Researcher: How can a small helical binder grip a surface made mostly of loops, where aromatic rings that favor burial sit among charges that favor water? The target is asparagine synthetase B from Bacteroidota, possibly one domain of it.

Target sequence: MAKSIIMKKIKFTLILILITTITFAQESPRKQATGKIGEVTVTIDYGSPFVKGRTIWGGLVKYGKVWRAGANENTTFSFDKEVTIGGALVPAGKYGFFIIPNENKDWVLILNKKNDGWGAFSYNKEEDIVRLNVAPKFVDTNQESLMYSIVAKGIQLAWGKMRITLPVK

Starting binder: NPGAFDVLKMSLEMHSLMAELKEKLKKGESLESVMAELERAVESYRQQILAAPGNTPSRKAAALDMLRRAARYGRKVLREHA

Co-folded model of the target and the binder:
Amino acid sequence: MAKSIIMKKIKFTLILILITTITFAQESPRKQATGKIGEVTVTIDYGSPFVKGRTIWGGLVKYGKVWRAGANENTTFSFDKEVTIGGALVPAGKYGFFIIPNENKDWVLILNKKNDGWGAFSYNKEEDIVRLNVAPKFVDTNQESLMYSIVAKGIQLAWGKMRITLPVK
Amino acid sequence: NPGAFDVLKMSLEMHSLMAELKEKLKKGESLESVMAELERAVESYRQQILAAPGNTPSRKAAALDMLRRAARYGRKVLREHA
Repeated sequence: MAKSIIMKKIKFTLILILITTITFAQESPRKQATGKIGEVTVTIDYGSPFVKGRTIWGGLVKYGKVWRAGANENTTFSFDKEVTIGGALVPAGKYGFFIIPNENKDWVLILNKKNDGWGAFSYNKEEDIVRLNVAPKFVDTNQESLMYSIVAKGIQLAWGKMRITLPVK
Repeated sequence: NPGAFDVLKMSLEMHSLMAELKEKLKKGESLESVMAELERAVESYRQQILAAPGNTPSRKAAALDMLRRAARYGRKVLREHA
């Protein structure tokens, strides 16, 4: 209980630092995507970094390590009704989203009960409620600003030349 | 700005470091040892921020404030995992 209260105060402080840095620079702006999958309203809040000529996959974002799939404050997926992801029932609520990028195999897409952290500093695998292996696609078109899209079959993420979809029913 | 310090890169590098340090604690390395590693990295980032030629004073101040607060959070996490 005391650790939970301390973690909330630390997260609030880090959110204030983030707001300040956005004000001073072309940093990773906070964005929201909203849409429907069937009758479920999905809302995604996320930080949207830019490629800026960097090598992203295997460079800036390391293979085999948990990535916050955004910037700064956690990427959150909110569902106003229950959904099915990877055969698991996911109750209505707000969840943190994380990815483990992998070289030459499927990536691991993660929904986590904790959704109010900064990055992956305090990421805890034991709070995962979904872990799903999904193959990314690599295309010729560069998506400069990280972007989430809600489509009929699920939630799509694009950044750089990478595209990946979390199936959601 | 081509000479400006890349705060996003620092953030991701600090996440990698924190994951490594937490693993070292699990394997029995002392809190003192892993804390010293964190402090060396923090000092190195501070020097890089101060030295970056493309930083305006306001960018420099914001980056240093972010580093200070992230370091405070990192120390707390390591103490809790020890």

Modeller: The structures and binding effects here are model predictions, so experiments might show something different. Each step is compared with the parent sequence, the best design so far.

Researcher: What does E80Q do in helix 3?

Modeller: The starting binder has no reliable placement, so Glu80's contacts are unknown. The rank is essentially unchanged, the placement stays uncertain, and the mutation is not kept.

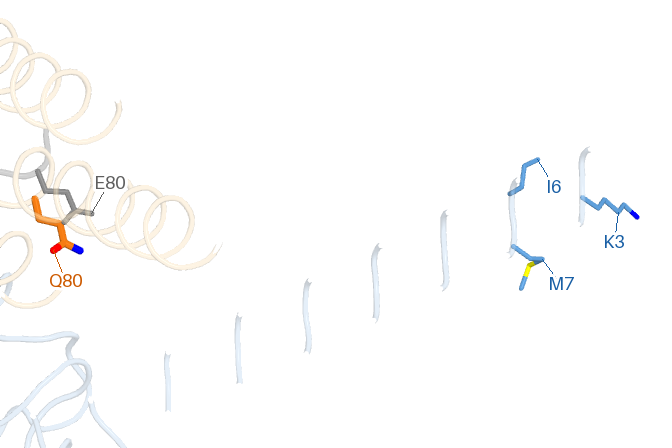
E80Q with target Lys3, Ile6 and Met7; the old side chain is gray, the new one orange and target residues blue. Dashes in these pictures mark polar contacts in a single prediction; the discussion ignores those that don't recur across predictions.

Researcher: And H15W in helix 1, with A70I in helix 3?

Modeller: Neither original residue has assignable contacts. The pair ranks worse and is dropped, with no dependable structure to explain why.

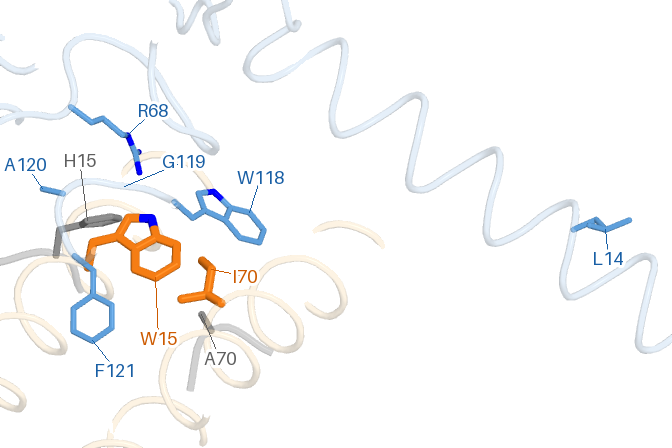
H15W and A70I with target Arg68, Trp118 and Phe121.

Researcher: What about D6E, in a loop?

Modeller: Asp6's partners are likewise unknown. Predicted affinity is lower, so aspartate stays. Glutamate carries the same charge farther out, but the uncertain docking offers no explanation.

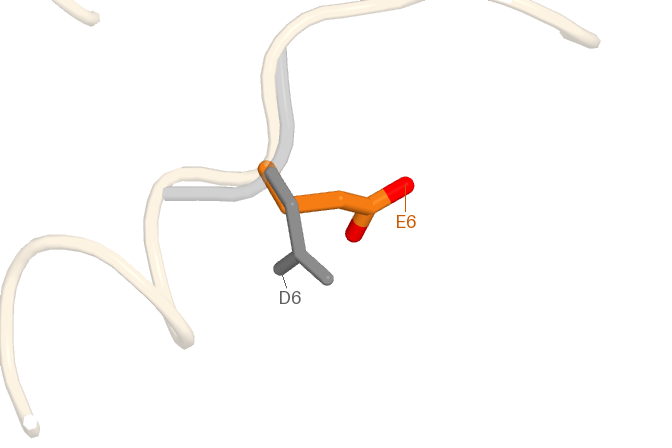
D6E, with the old binder overlaid on the new pose and no target residue close enough to draw.

Researcher: How does M66V fare in helix 3?

Modeller: Met66 cannot be placed against the target either. This variant ranks far better and becomes the parent sequence. The binder now docks convincingly, with Val66 grazing target Asn72 and Trp118. Such light contact suggests that the shorter side chain helps by letting the helix settle.

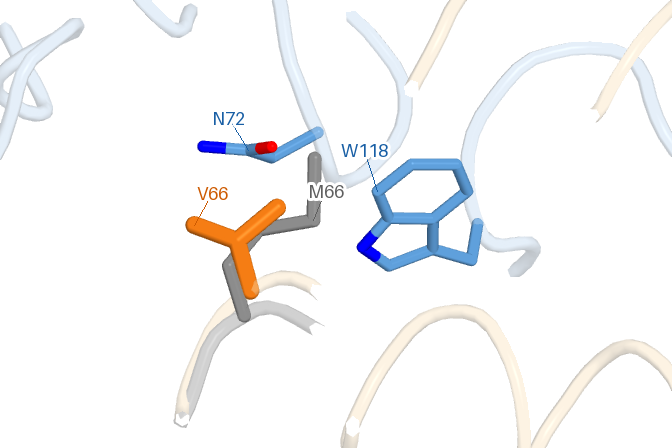
M66V with target Asn72 and Trp118, the old binder overlaid on the new pose.

Researcher: What happens with S11W in helix 1?

Modeller: Ser11 hydrogen-bonds to target Arg68 and rests against Trp118. The mutation is predicted to impair binding severely. Docking becomes uncertain, perhaps because an indole neither fits there nor replaces the hydroxyl's bond.

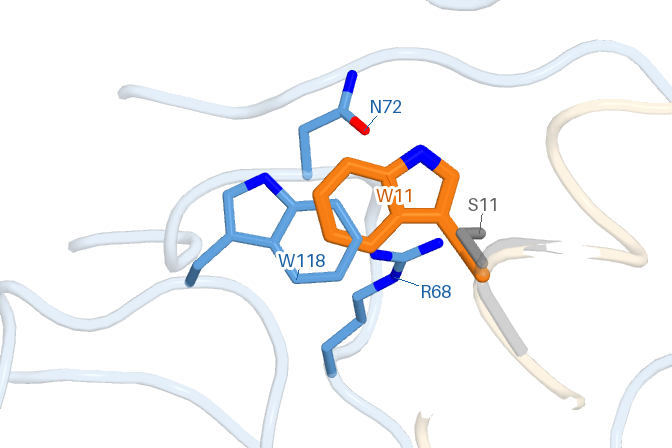
S11W overlaid on the earlier pose, with target Arg68, Asn72 and Trp118.

Researcher: And R69M in helix 3?

Modeller: Arg69 forms a salt bridge with target Glu73. The predicted effect is strongly negative, and the binder loses its defined placement. Methionine is long but neutral, so the missing charge probably matters.

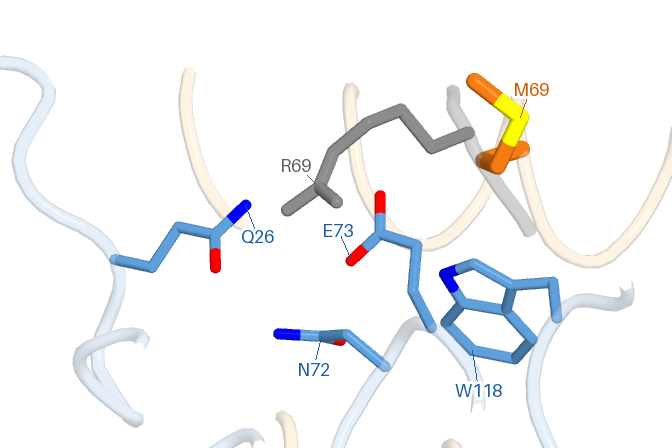
R69M with target Asn72, Glu73 and Trp118.

Researcher: What about H15N together with Y73R?

Modeller: His15 lies against target Arg68, Ala120 and Phe121, hydrogen-bonding to Ala120's backbone. Tyr73, in helix 3, covers target Gly117, Trp118, Phe121 and Ser122, and hydrogen-bonds to that serine. The pair ranks much worse, without reliable docking. Losing both rings plausibly loosens the hold on this loop, though their shares cannot be separated.

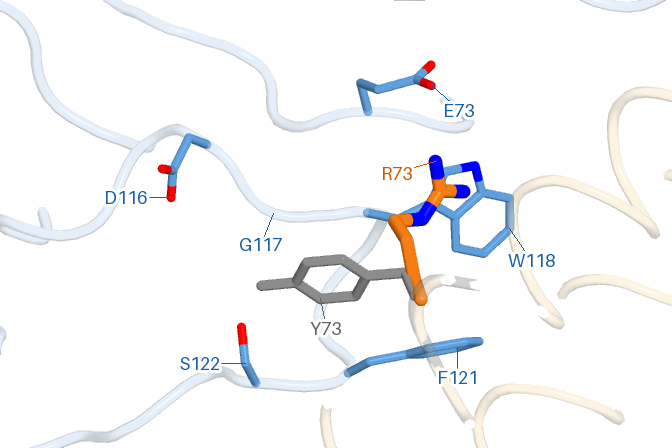
Y73R overlaid on the earlier pose, with target Gly117, Trp118, Phe121 and Ser122.

Researcher: How do S16D and R59E compare?

Modeller: Ser16, in helix 1, has no consistent partner. Arg59, in helix 3, forms a salt bridge with target Glu27 but sits near the target's positive Lys52. Predicted affinity is higher, and both mutations join the parent sequence. Asp16 pairs with target Lys65, while Glu59 touches target Ala25. The new bridge and reduced repulsion may outweigh the lost bridge, but neither mutation is tested alone.

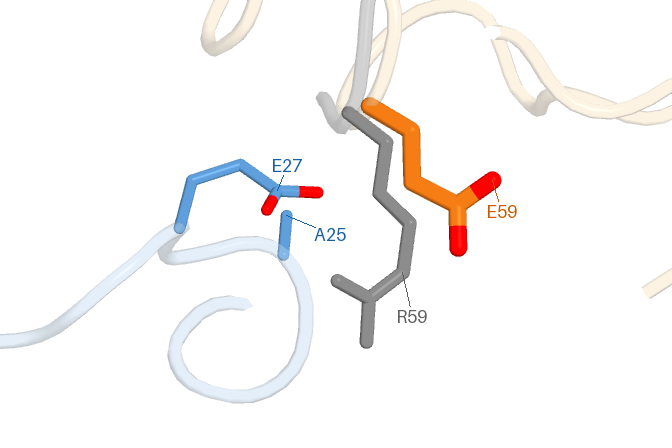
R59E with target Ala25 and Glu27.

Researcher: What does V7Y do in helix 1?

Modeller: Val7 leans on target Glu27. The variant ranks worse. Tyrosine keeps that contact, and binder Val66 and Arg69 settle against target Trp118, but binder Ser11 loses both its partners. The larger ring may shift the interface unfavorably.

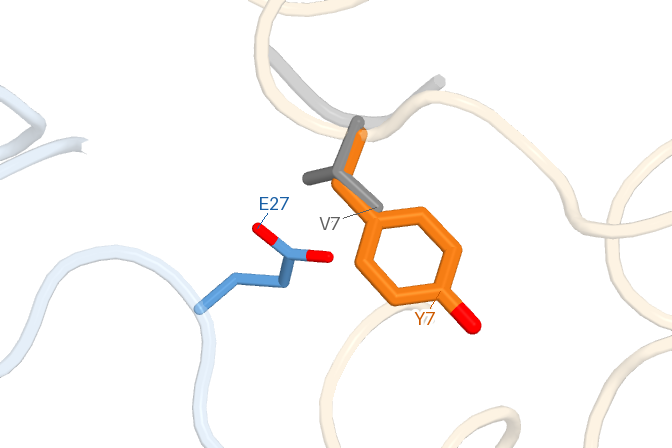
V7Y with target Glu27.

Researcher: And M18F with R69E?

Modeller: Met18, in helix 1, contacts target Phe121, while Arg69 pairs with target Glu73. Predicted affinity is far lower, and the placement is unresolved. Repulsion between Glu69 and target Glu73 is a likely cause, although Phe18 could contribute.

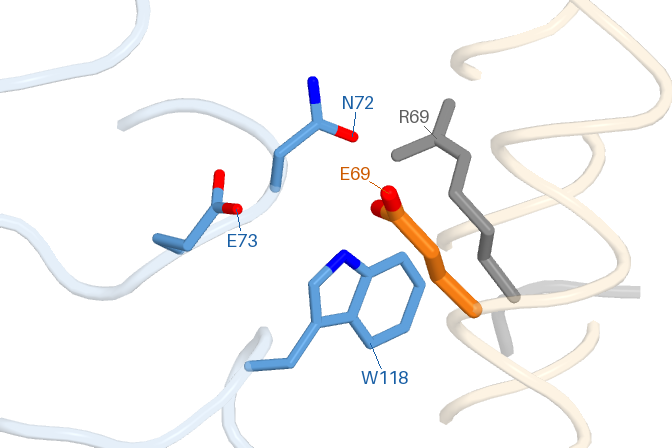
R69E with target Asn72, Glu73 and Trp118.

Researcher: What about R69Y alone?

Modeller: This replaces the same partner of target Glu73, and it ranks far worse. Tyr69 meets target Trp118, but that packing apparently cannot repay the lost salt bridge. Methionine, glutamate and tyrosine all lack the positive charge.

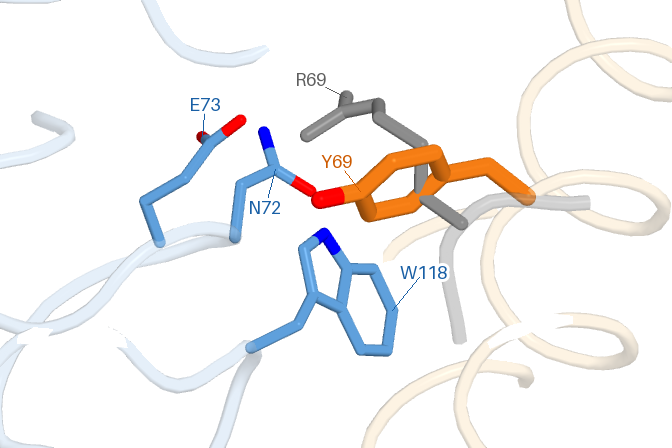
R69Y with target Asn72, Glu73 and Trp118.

Researcher: How does the step combining H15W and G74S go?

Modeller: His15 holds its bond to target Ala120, and Gly74, in helix 3, just brushes target Phe121. Together the mutations are predicted to impair binding greatly, leaving no trustworthy docking. Both add bulk beside the same loop, so either could crowd it.

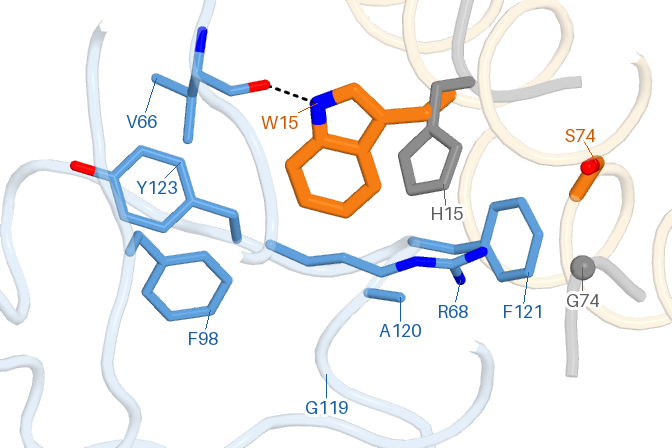
H15W and G74S with target Arg68, Ala120, Phe121 and Tyr123.

Researcher: And H15V by itself?

Modeller: Histidine combines that backbone bond with packing against target Arg68, Ala120 and Phe121. With valine, predicted affinity is much lower. It still reaches Ala120 and Phe121 but loses the Arg68 contact and the hydrogen bond, suggesting that nonpolar contact alone is insufficient here.

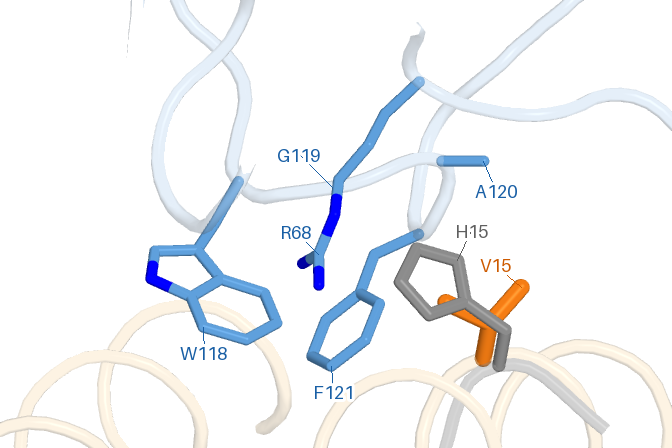
H15V with target Arg68, Ala120 and Phe121.

Researcher: What happens with D6G and Y73R?

Modeller: In this parent sequence, Asp6 forms a salt bridge with target Arg54, and Tyr73 lies across the target's aromatic loop. The predicted effect is sharply negative, and contacts can no longer be assigned. Losing the bridge, the ring or both could be responsible.

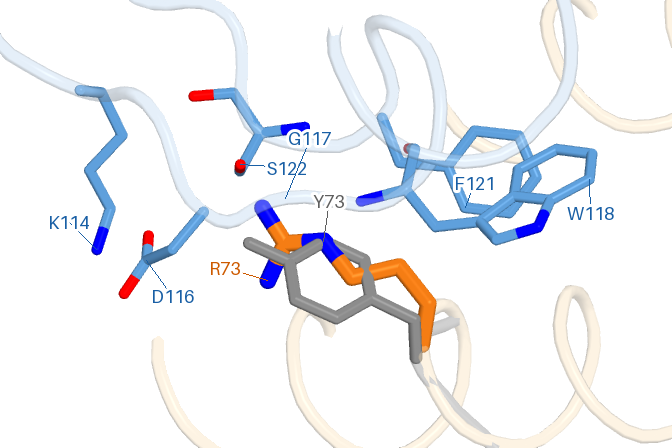
Y73R overlaid on the earlier pose, with target Asp116, Trp118, Phe121 and Ser122.

Researcher: What about L12E in helix 1?

Modeller: Leu12 sits against target Leu60. Predicted affinity is about the same, so leucine stays. Glu12 retains that contact and adds a salt bridge to target Arg68, whose benefit may be offset by the cost of stripping water from the charges.

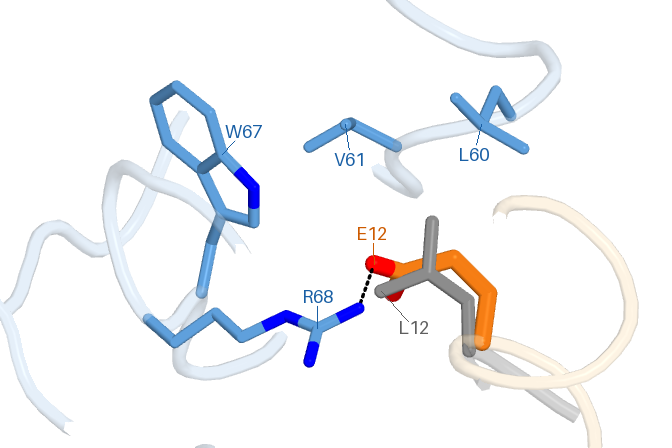
L12E with target Leu60, Val61, Trp67 and Arg68.

Researcher: How does G74L fare?

Modeller: Gly74 makes only glancing contact with target Phe121. The variant ranks much worse. Leucine presses against that ring, but binder Lys22 loses its hydrogen bond to Phe121's backbone, and binder Tyr73 loses its packing with target Ser122. The added bulk probably wedges the loop away.

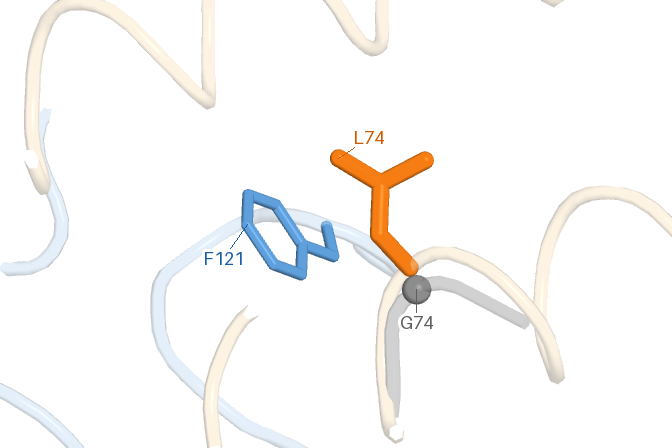
G74L with target Phe121.

Researcher: And V66H with A70M?

Modeller: Val66 skims target Asn72 and Trp118, while Ala70 nestles against target Trp118 and Phe121. The predicted effect is negative. His66 contacts Trp118, Met70 keeps both aromatic partners, and binder Lys22 gains a bond to target Tyr123's backbone. However, the binder loses Arg69's salt bridge, Tyr73's hydrogen bond and Ser11's contact with Trp118. Together, the larger residues seem to displace their neighbors.

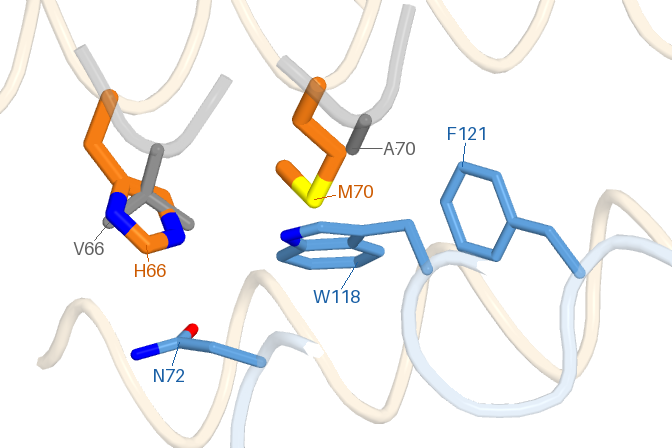
V66H and A70M with target Asn72, Trp118 and Phe121.

Researcher: Which design ranks best overall?

Modeller: The one carrying S16D, R59E and M66V. It ranks far better than the start and has a confidently predicted interface.

Its sequence: NPGAFDVLKMSLEMHDLMAELKEKLKKGESLESVMAELERAVESYRQQILAAPGNTPSEKAAALDVLRRAARYGRKVLREHA

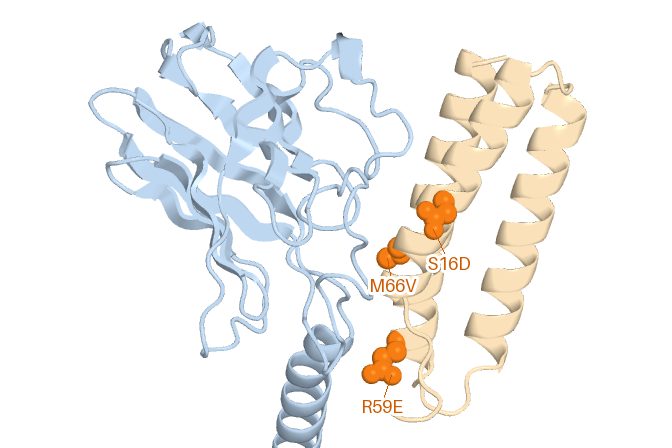
The final complex, with the target pale blue, the binder pale orange and side chains that differ from the start as orange spheres.

Researcher: What does this target want from a binder?

Modeller: The predictions favor two helices cradling target Trp118 and Phe121. On the binder, that means histidine at 15 for packing and a backbone hydrogen bond, a small hydroxyl at 11 facing target Arg68, and a positive charge at 69 facing target Glu73. Tyrosine appears favored at 73, although it changes only in paired mutations. Binder Met14, Met18 and Val77 surround Phe121, with Lys22 bonding to its backbone.

Elsewhere in the modelled interface, binder Leu8 supplies nonpolar contact with target Pro49, Leu60 and Trp159, while acidic residues at 6 and 16 meet target Arg54 and Lys65. Glutamate at 59 is favored in combination with Asp16.

The predictions also favor compact residues on the binder: valine at 7 and 66, glycine at 74 and, less certainly, alanine at 70. They disfavor bulk that adds a contact at the expense of existing hydrogen bonds or salt bridges.